The starting design is an 87-residue helical minibinder that rests mainly its third and fourth helices against the target, a rubrerythrin diiron-binding domain-containing protein from Sporolactobacillus. None of these binders was made or assayed; structures and binding effects alike are computed.

Target sequence: MYYDEEQYRQMSQESPSSSLIKDILGSIKGEATGVDFYGRLAEAAPTPQMREDILRIQHDEHDHFLMYSRLYTQLTGTKPVFQITPVQFQSFRQGLQIAYRDELEDYEKYRNFYLMTHDQTLRDIFFRAFSDEIKHAVRIGFMETSLR

Starting design: MTREEKIEEIKRLLREFGEKYFSGEGSNEELLAIAYRVADLAKEAGLPILDVERILRELFPDIDPKDLEKIMFFFVIGFLKPLLNRQ

Folding the sequences together gives this model.
């Protein structure tokens, strides 16, 4: 396994600014993907209450998208350039199951960013993000268990 | 100030930052004040944070990667200040 040391060296030499910008761009793509996904999921909702709850989640995802886009522009001087791959689902229940896993993964990611960050202002941003994600996971979980 | 004068002032401020940081004589408030000034000049000169990091590496070519990470955190704060101080 002759590649271990060189591969490790490359990973350890990645610039902190480049790494941060890459992570923020990944978050922007994820939030934009979520906005598209939740719009379609809300259209598939079997009740008006579920539709309304999903649209609230979509609104929060859009706010996160705007927040991360502003962070990106402040650091880079440019608008983010990205493409999304829409996430497909075959049923409303499957859509909820996909969203549930994604929200929990995002919760853990942003909570880890919060725990690794010492600046109070960045901590506030990540705190808002991960607390929204766990709130979304709770709403989705309740909806999924409420389906007949 | 011309763009080139801004870049030269950025270099001077980054030297001051590094000297205060590595000596341990700079308070967090002093270091952050320098970071704010660097970020303002960088934005006016059209320099993204990646260029500030590059200049810092040129000034301190033997910098420990862990120190570079900590130092760049000050400049992240500086660049984000307009968003962070109030919505």
């Amino acid at each position: 396994m002759y590649y271990d040391e060189e591969q490790y060296r490359q990973m350890s030499q990645e610039s902190p600014s480049s790494s941060l910008i890459k992570d923020i761009l990944g978050s922007i793509k994820g939030e934009a993907t979520g906005v598209d996904f939740y719009g379609r999921l809300a259209e598939a909702a079997p009740t008006p209450q579920m539709r309304e709850d999903i649209l609230r989640i979509q609104h929060d995802e859009h706010d996160h998208f705007l927040m991360y886009s502003r962070l990106y522009t402040q650091l880079t001087g440019t608008k983010p350039v990205f493409q999304i791959t829409p996430v497909q689902f075959q049923s409303f229940r499957q859509g909820l199951q996909i969203a549930y896993r994604d929200e929990l993964e995002d919760y853990e990611k942003y909570r880890n960013f919060y725990l690794m960050t010492h600046d109070q202002t960045l901590r506030d941003i990540f705190f808002r993000a991960f607390s929204d994600e766990i709130k979304h996971a709770v709403r989705i979980g309740f909806m999924e268990t409420s389906l007949r | 100030m011309t763009r080139e004068e801004k870049i030269e002032e950025i270099k001077r401020l980054l030297r001051e930052f590094g000297e205060k940081y590595f000596s341990g004589e700079g308070s967090n408030e002093e270091l952050l004040a320098i970071a704010y000034r660097v970020a303002d000049l960088a934005k006016e000169a059209g320099l993204p944070i990646l260029d500030v990091e590059r200049i810092l590496r040129e000034l301190f070519p033997d910098i420990d990667p862990k120190d570079l990470e900590k130092i760049m955190f000050f400049f992240v704060i500086g660049f984000l200040k307009p968003l962070l101080n109030r919505q």

On binder helix 3, Glu53 hydrogen-bonds to target Ser15 and Ser17, and Leu50 lies against target Ser17, Ser18 and Ile21. Binder Lys43, Pro48 and Ile49 meet target Gln74, Thr76 and Leu75, respectively. Along helix 4, Leu68 touches target Pro16, Phe73 and Ile77 face the target loop from Thr117 to Asp119, and Val76, Phe79, Leu80, Leu83 and Leu84 cover a largely nonpolar patch that includes target Leu20, Leu71, Leu75 and Leu122. Each step is compared with the working design, the best obtained up to that point.

Step 1 introduces Arg57Pro, and there is reason to expect weaker binding. The helix 3 arginine only grazes target Gln13, Ser15 and Pro16, yet the variant cannot be placed reliably on the target. Proline lacks a backbone amide hydrogen and may distort the helix that carries Leu50 and Glu53.

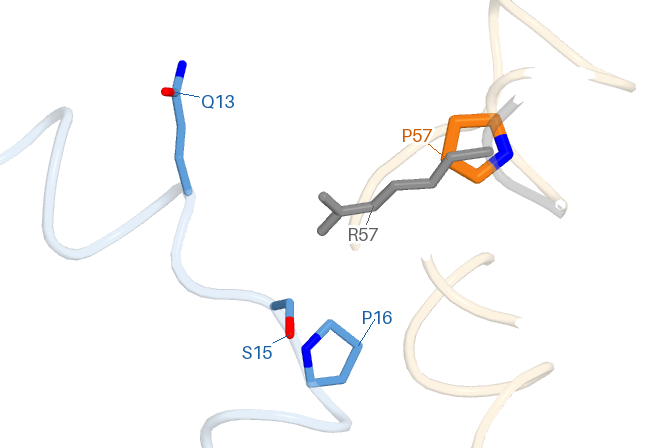
Arg57Pro near target Gln13, Ser15 and Pro16, overlaid on the earlier pose, with the old side chain gray, the new one orange and target residues blue. In every panel, a dashed line is a polar contact in that particular model; a bond that most other predictions lack is treated as absent in the text.

Step 2 makes Glu53Phe, and the predicted consequence for complex formation is a loss. Glutamate hydrogen-bonds to target Ser15 and to both the side chain and backbone of Ser17. A phenyl ring cannot replace these bonds, which probably explains why no dependable binding mode emerges. The starting design is retained.

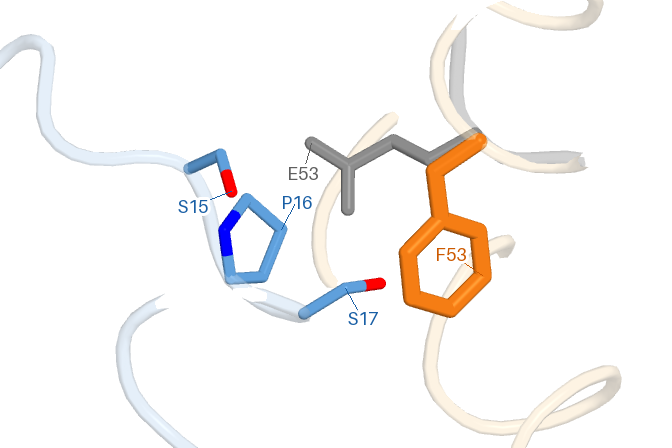
Glu53Phe overlaid on the earlier pose beside target Ser15, Pro16 and Ser17.

In step 3, the short version for Glu69Lys is that binding is predicted to improve. The helix 4 glutamate merely brushes target Pro16, whereas lysine forms a salt bridge with target Asp23, hydrogen-bonds to the Ser17 backbone and rests on Ser18. The binder shifts: Glu53 now bonds to target Ser19 and Ile49 reaches target Ile21, while the hydrogen bonds to target Gln74 and Leu75 and the contact with Thr76 lapse. Charge pairing plausibly outweighs these losses. Lys69 enters the working design.

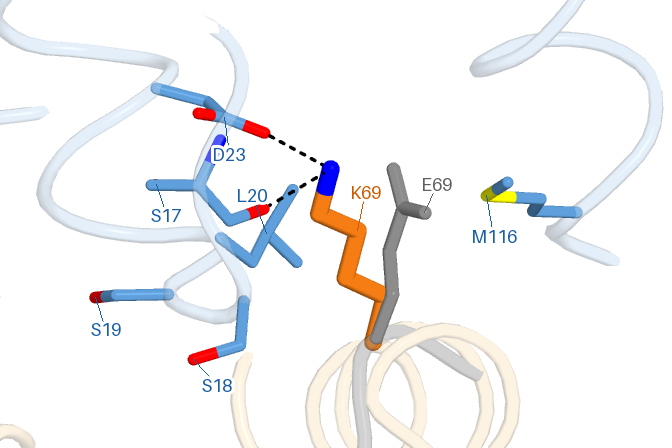
Glu69Lys in the new pose, with target Ser17, Ser18 and Asp23.

Step 4 combines Leu50Glu, Leu68Asp and Gly78Ser, which together are expected to make binding much weaker. Beforehand, Leu50 contacts target Ile21, Leu68 skims target Ser18, and Gly78 in helix 4 has no consistent partner; afterwards, the binder's placement is uncertain. Exchanging leucines for acids may sacrifice nonpolar packing, but the individual effects cannot be separated. None is kept.

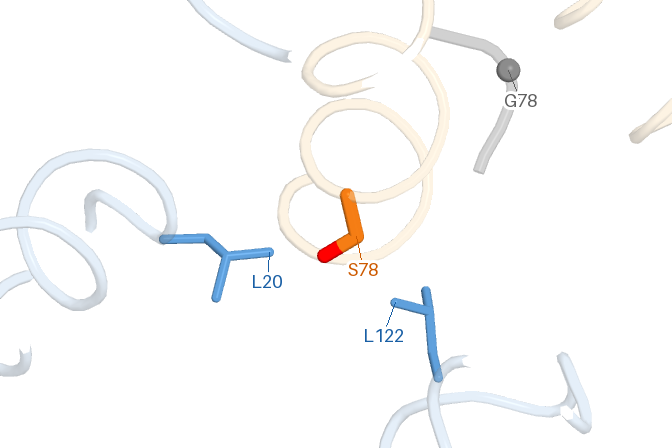
Gly78Ser overlaid on the earlier pose, with target Leu20 and Leu122.

For Glu53Thr, in step 5, the computed effect on complex formation is a large loss. Glu53 hydrogen-bonds to target Ser19 in the working design, and the variant has no well-defined arrangement on the target. Threonine is polar but short, uncharged and less suited to a helix. Taken with the phenylalanine result, this suggests that the site favors a carboxylate with some reach.

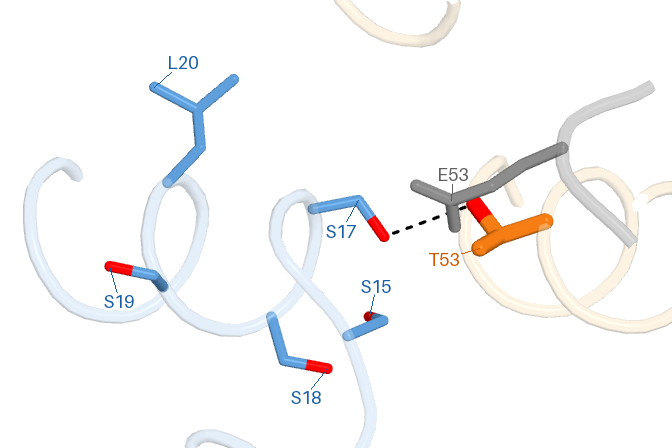
Glu53Thr with target Ser15, Ser17 and Ser19.

Step 6 pairs Phe73Leu with Val76Leu; in short, much worse binding is predicted. In the shifted pose, Phe73 sits among target Leu20, Phe113, Met116, Thr117 and Phe126, and Val76 touches target Leu75. The variant yields no trustworthy complex. Both substitutions preserve nonpolar character, so altered shape at either position is a possible cause. The pair is discarded.

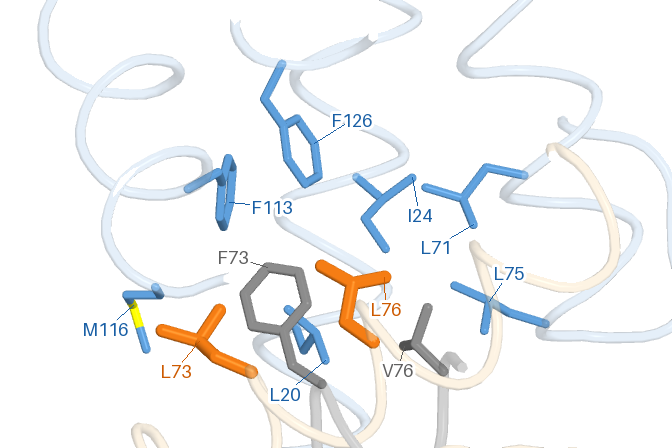
Phe73Leu and Val76Leu among target Leu20, Leu75, Phe113, Met116 and Phe126.

Step 7 introduces Phe73Glu and Ile77Val, and there is reason to expect much stronger binding. The binder moves again, and position 73 leaves its mostly nonpolar surroundings. Glu73 lies against target Thr117 and His118, hydrogen-bonding to the His118 side chain and the backbone of His118 and Asp119. Val77 touches target Asp119, as isoleucine did. The links from binder Lys43, Pro48 and Ile49 to target Gln74, Thr76 and Leu75 return, while Ile49 releases target Ile21 and Glu53 releases target Ser19. A carboxylate suits the exposed backbone amides of a loop and could account for the gain, although neither substitution is tested alone. Both are carried forward.

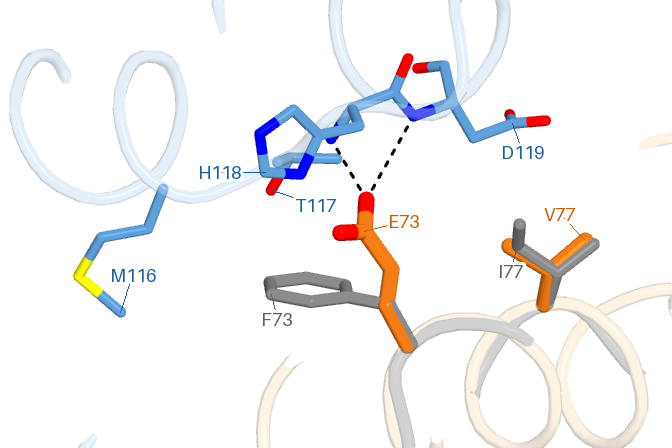
Phe73Glu and Ile77Val in the new pose, beside target Met116, Thr117, His118 and Asp119.

Step 8 brings together Leu50Met, Leu68Val and Phe79Val, with a loss as the modelled consequence for complex formation. Met50 adds target Ile21 to its serine contacts, Val68 stays on target Pro16, and Val79 meets target Leu71 and Gln74 as well as Leu75. However, the binder shifts and loses hydrogen bonds from Lys43 to target Gln74, Glu53 to target Ser15, and Arg57 to the target Glu14 backbone. The added packing apparently fails to compensate, and the working design stands.

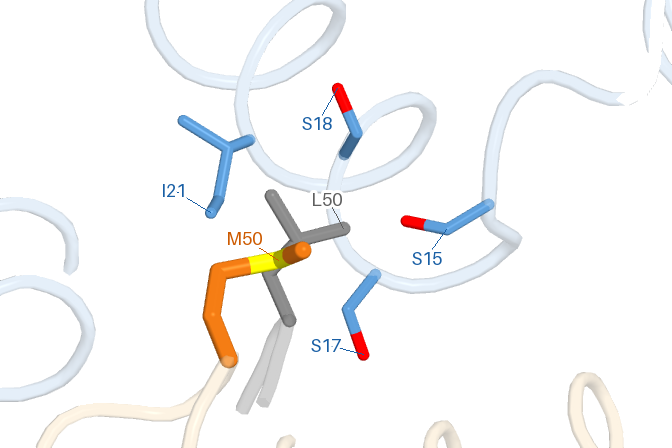
Leu50Met with target Ser17, Ser18 and Ile21.

The brief account of step 9, Pro48Asn, is that much worse binding is expected. This binder loop residue still touches target Thr76 and even gains a hydrogen bond to its backbone. Elsewhere, Arg57 and Glu73 lose their bonds to the backbone of target Glu14 and Asp119, respectively, and Glu53 loses its packing against target Ser17. Proline's rigidity just before helix 3 may help align the wider interface, and it is retained.

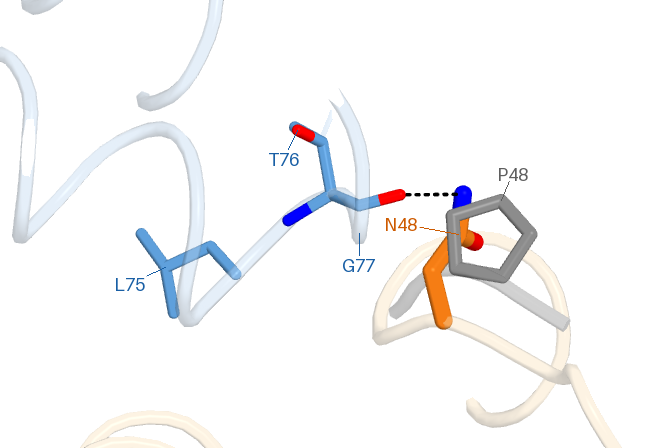
Pro48Asn beside target Leu75, Thr76 and Gly77.

Step 10 makes Leu80Phe, which is expected to weaken binding greatly. The helix 4 leucine nestles among target Leu71, Gln74, Leu75 and Leu122. Phenylalanine trades Gln74 and Leu75 for Met67 and Ile125. Binder Val77 replaces Leu84 against target Leu122, and Glu73 loses part of its hold on the target loop. The larger ring seems to fit this patch only by disturbing its neighbors, so Leu80 stays.

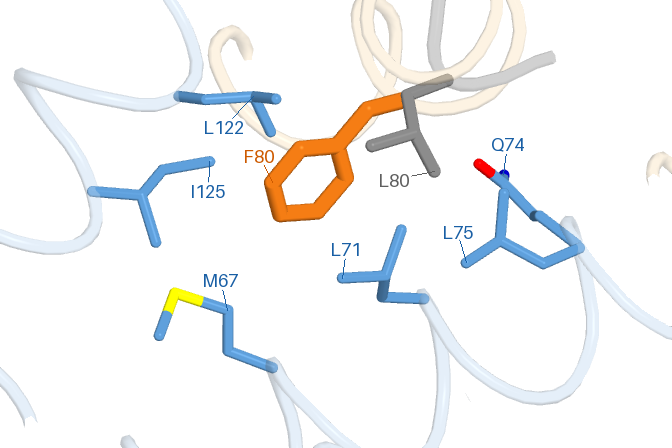
Leu80Phe among target Met67, Leu71, Gln74, Leu75, Leu122 and Ile125.

For Leu84Thr, in step 11, the predicted result is a loss in complex formation. Leu84, near the end of helix 4, covers target Thr121 and Leu122, whereas threonine makes no lasting contact. Glu73 also loses its bonds to the backbone of target His118 and Asp119. The longer nonpolar side chain probably helps seat this end of the helix, and it is kept.

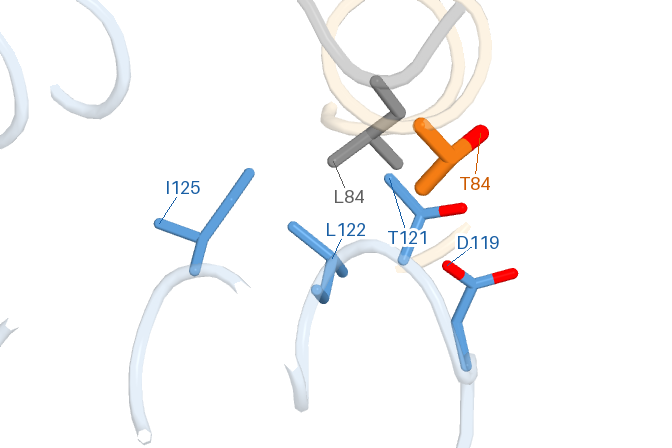
Leu84Thr near target Asp119, Thr121 and Leu122.

Step 12 pairs Leu47Val with Leu50Glu; put briefly, the prediction is much worse binding. Loop position 47 has no steady target partner with either side chain. Leu50 rests on target Ser17 and Ser18, while Glu50 hydrogen-bonds to Ser18 and lies against Ser17 and Ile21. The bonds from Lys43 to target Gln74 and from Glu73 to target Asp119 disappear. A charge beside nonpolar Ile21 may be costly, though Val47 could also disturb the binder's loop. Neither is adopted.

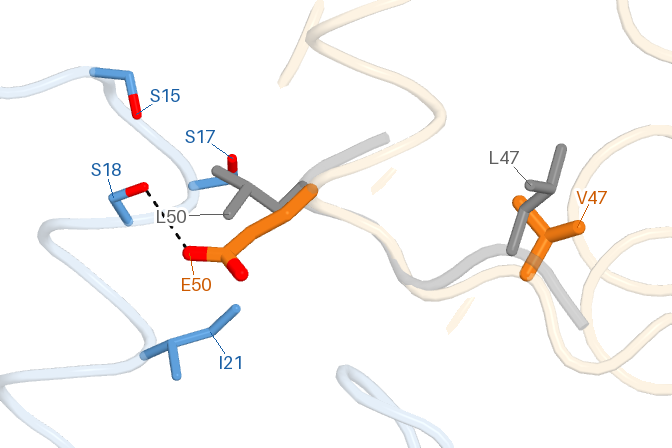
Leu50Glu and Leu47Val with target Ser17, Ser18 and Ile21.

Step 13 combines Leu68Val and Leu80Phe, and there are grounds to expect much weaker binding. In the working design, Leu68 contacts target Pro16 and Leu80 occupies the leucine-rich patch; the variant finds no convincing position on the target. Leu80Phe alone already gives a large predicted loss, and shortening residue 68 does not rescue it.

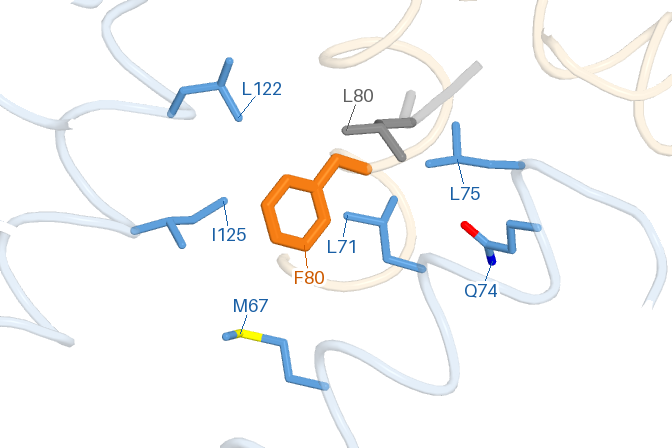
Leu80Phe with target Leu71, Leu75 and Leu122.

Step 14 introduces Lys70Gln, and the computed consequence for complex formation is essentially no difference. Neither side chain at this helix 4 position consistently engages the target, which fits the result, although Glu73 loses its bond to the target Asp119 backbone. The working design is unchanged.

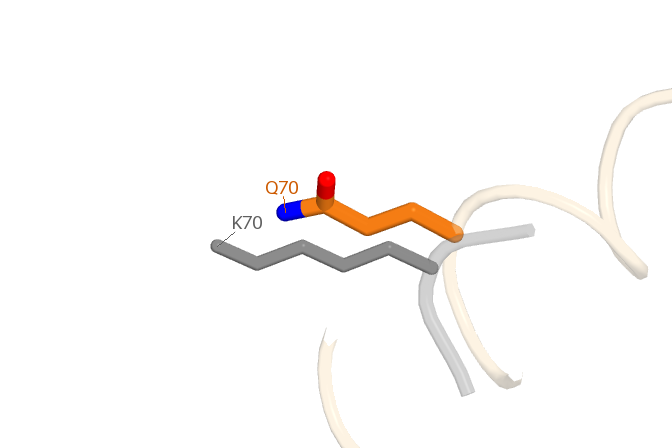
Lys70Gln, with no target residue close enough to be drawn.

In step 15, the short version for Glu53Met with Glu73Phe is much worse predicted binding. Glu53 hydrogen-bonds to target Ser15 and Ser17, and Glu73 to target His118 and Asp119. With both replaced by nonpolar residues, no reliable complex is obtained. Removing polar anchors from separate parts of the interface is a reasonable explanation, though each one's share is unknown. Both glutamates remain.

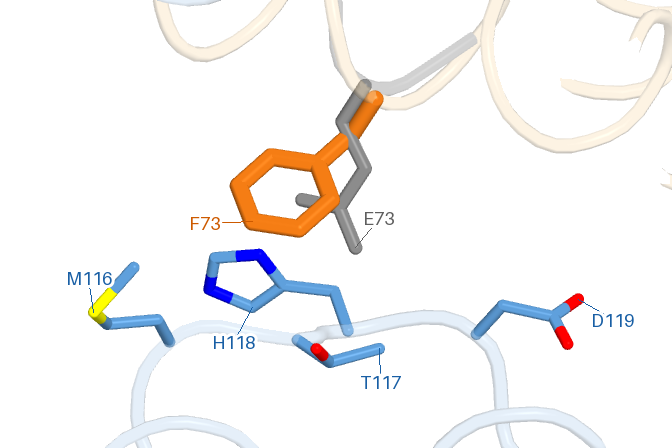
Glu73Phe overlaid on the earlier pose beside target Thr117, His118 and Asp119.

Step 16 combines Ile49Val, Phe60Tyr and Lys70Gln, and there is reason to expect stronger binding. At the start of helix 3, Val49 preserves isoleucine's packing and backbone-to-backbone hydrogen bond with target Leu75. Loop position 60 and helix position 70 have no persistent target contact before or after. Binder Val76 gains a contact with target Leu75, but so small a change does not clearly explain the improvement, and no single substitution can be credited. All three are carried forward.

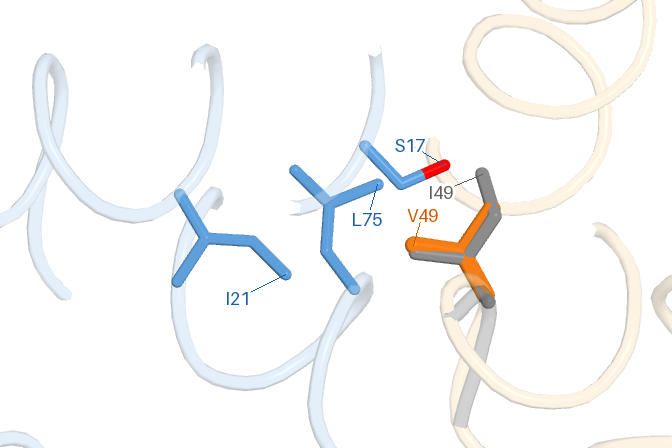
Ile49Val with target Ser17, Ile21 and Leu75.

The best design overall carries Ile49Val, Phe60Tyr, Glu69Lys, Lys70Gln, Phe73Glu and Ile77Val. It is predicted to bind much better than the starting design, and its interface is modelled with confidence.

Final design: MTREEKIEEIKRLLREFGEKYFSGEGSNEELLAIAYRVADLAKEAGLPVLDVERILRELYPDIDPKDLKQIMEFFVVGFLKPLLNRQ

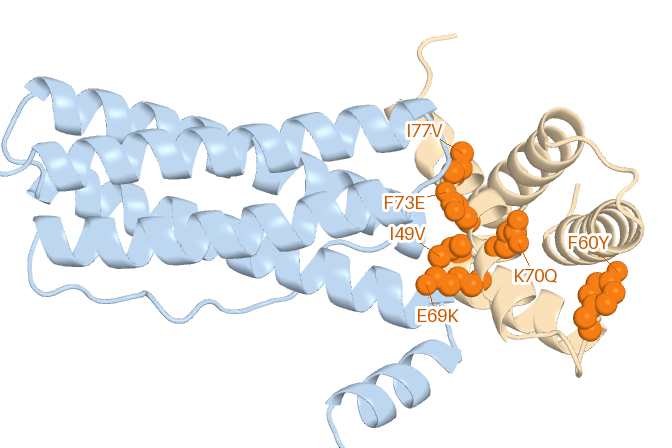
The final complex, with the target pale blue, the binder pale orange and side chains that differ from the start shown as orange spheres.

Against this target, the predictions favor a nonpolar center flanked by polar anchors. Binder Val49, Val76, Phe79, Leu80, Leu83 and Leu84 cover the patch formed by target Leu20, Leu71, Leu75 and Leu122, with leucine preferred over phenylalanine at 80 and over threonine at 84. On one flank, glutamate at 53 bonds to target Ser15 and Ser17, supported by Leu50, Arg57 and Leu68. On the other, glutamate at 73, introduced together with Val77, engages the target loop around His118. Proline at 48 is favored beside the bonds from Lys43 and the residue 49 backbone to target Gln74 and Leu75. Lysine at 69 helps when introduced, although its salt bridge is not part of the final interface.

The predictions disfavor proline at 57, replacement of Glu53, and the combinations that put an acid at 50. They also caution against judging a substitution by its own contacts: an added hydrogen bond or wider packing can accompany weaker modelled binding when established hydrogen bonds are lost elsewhere.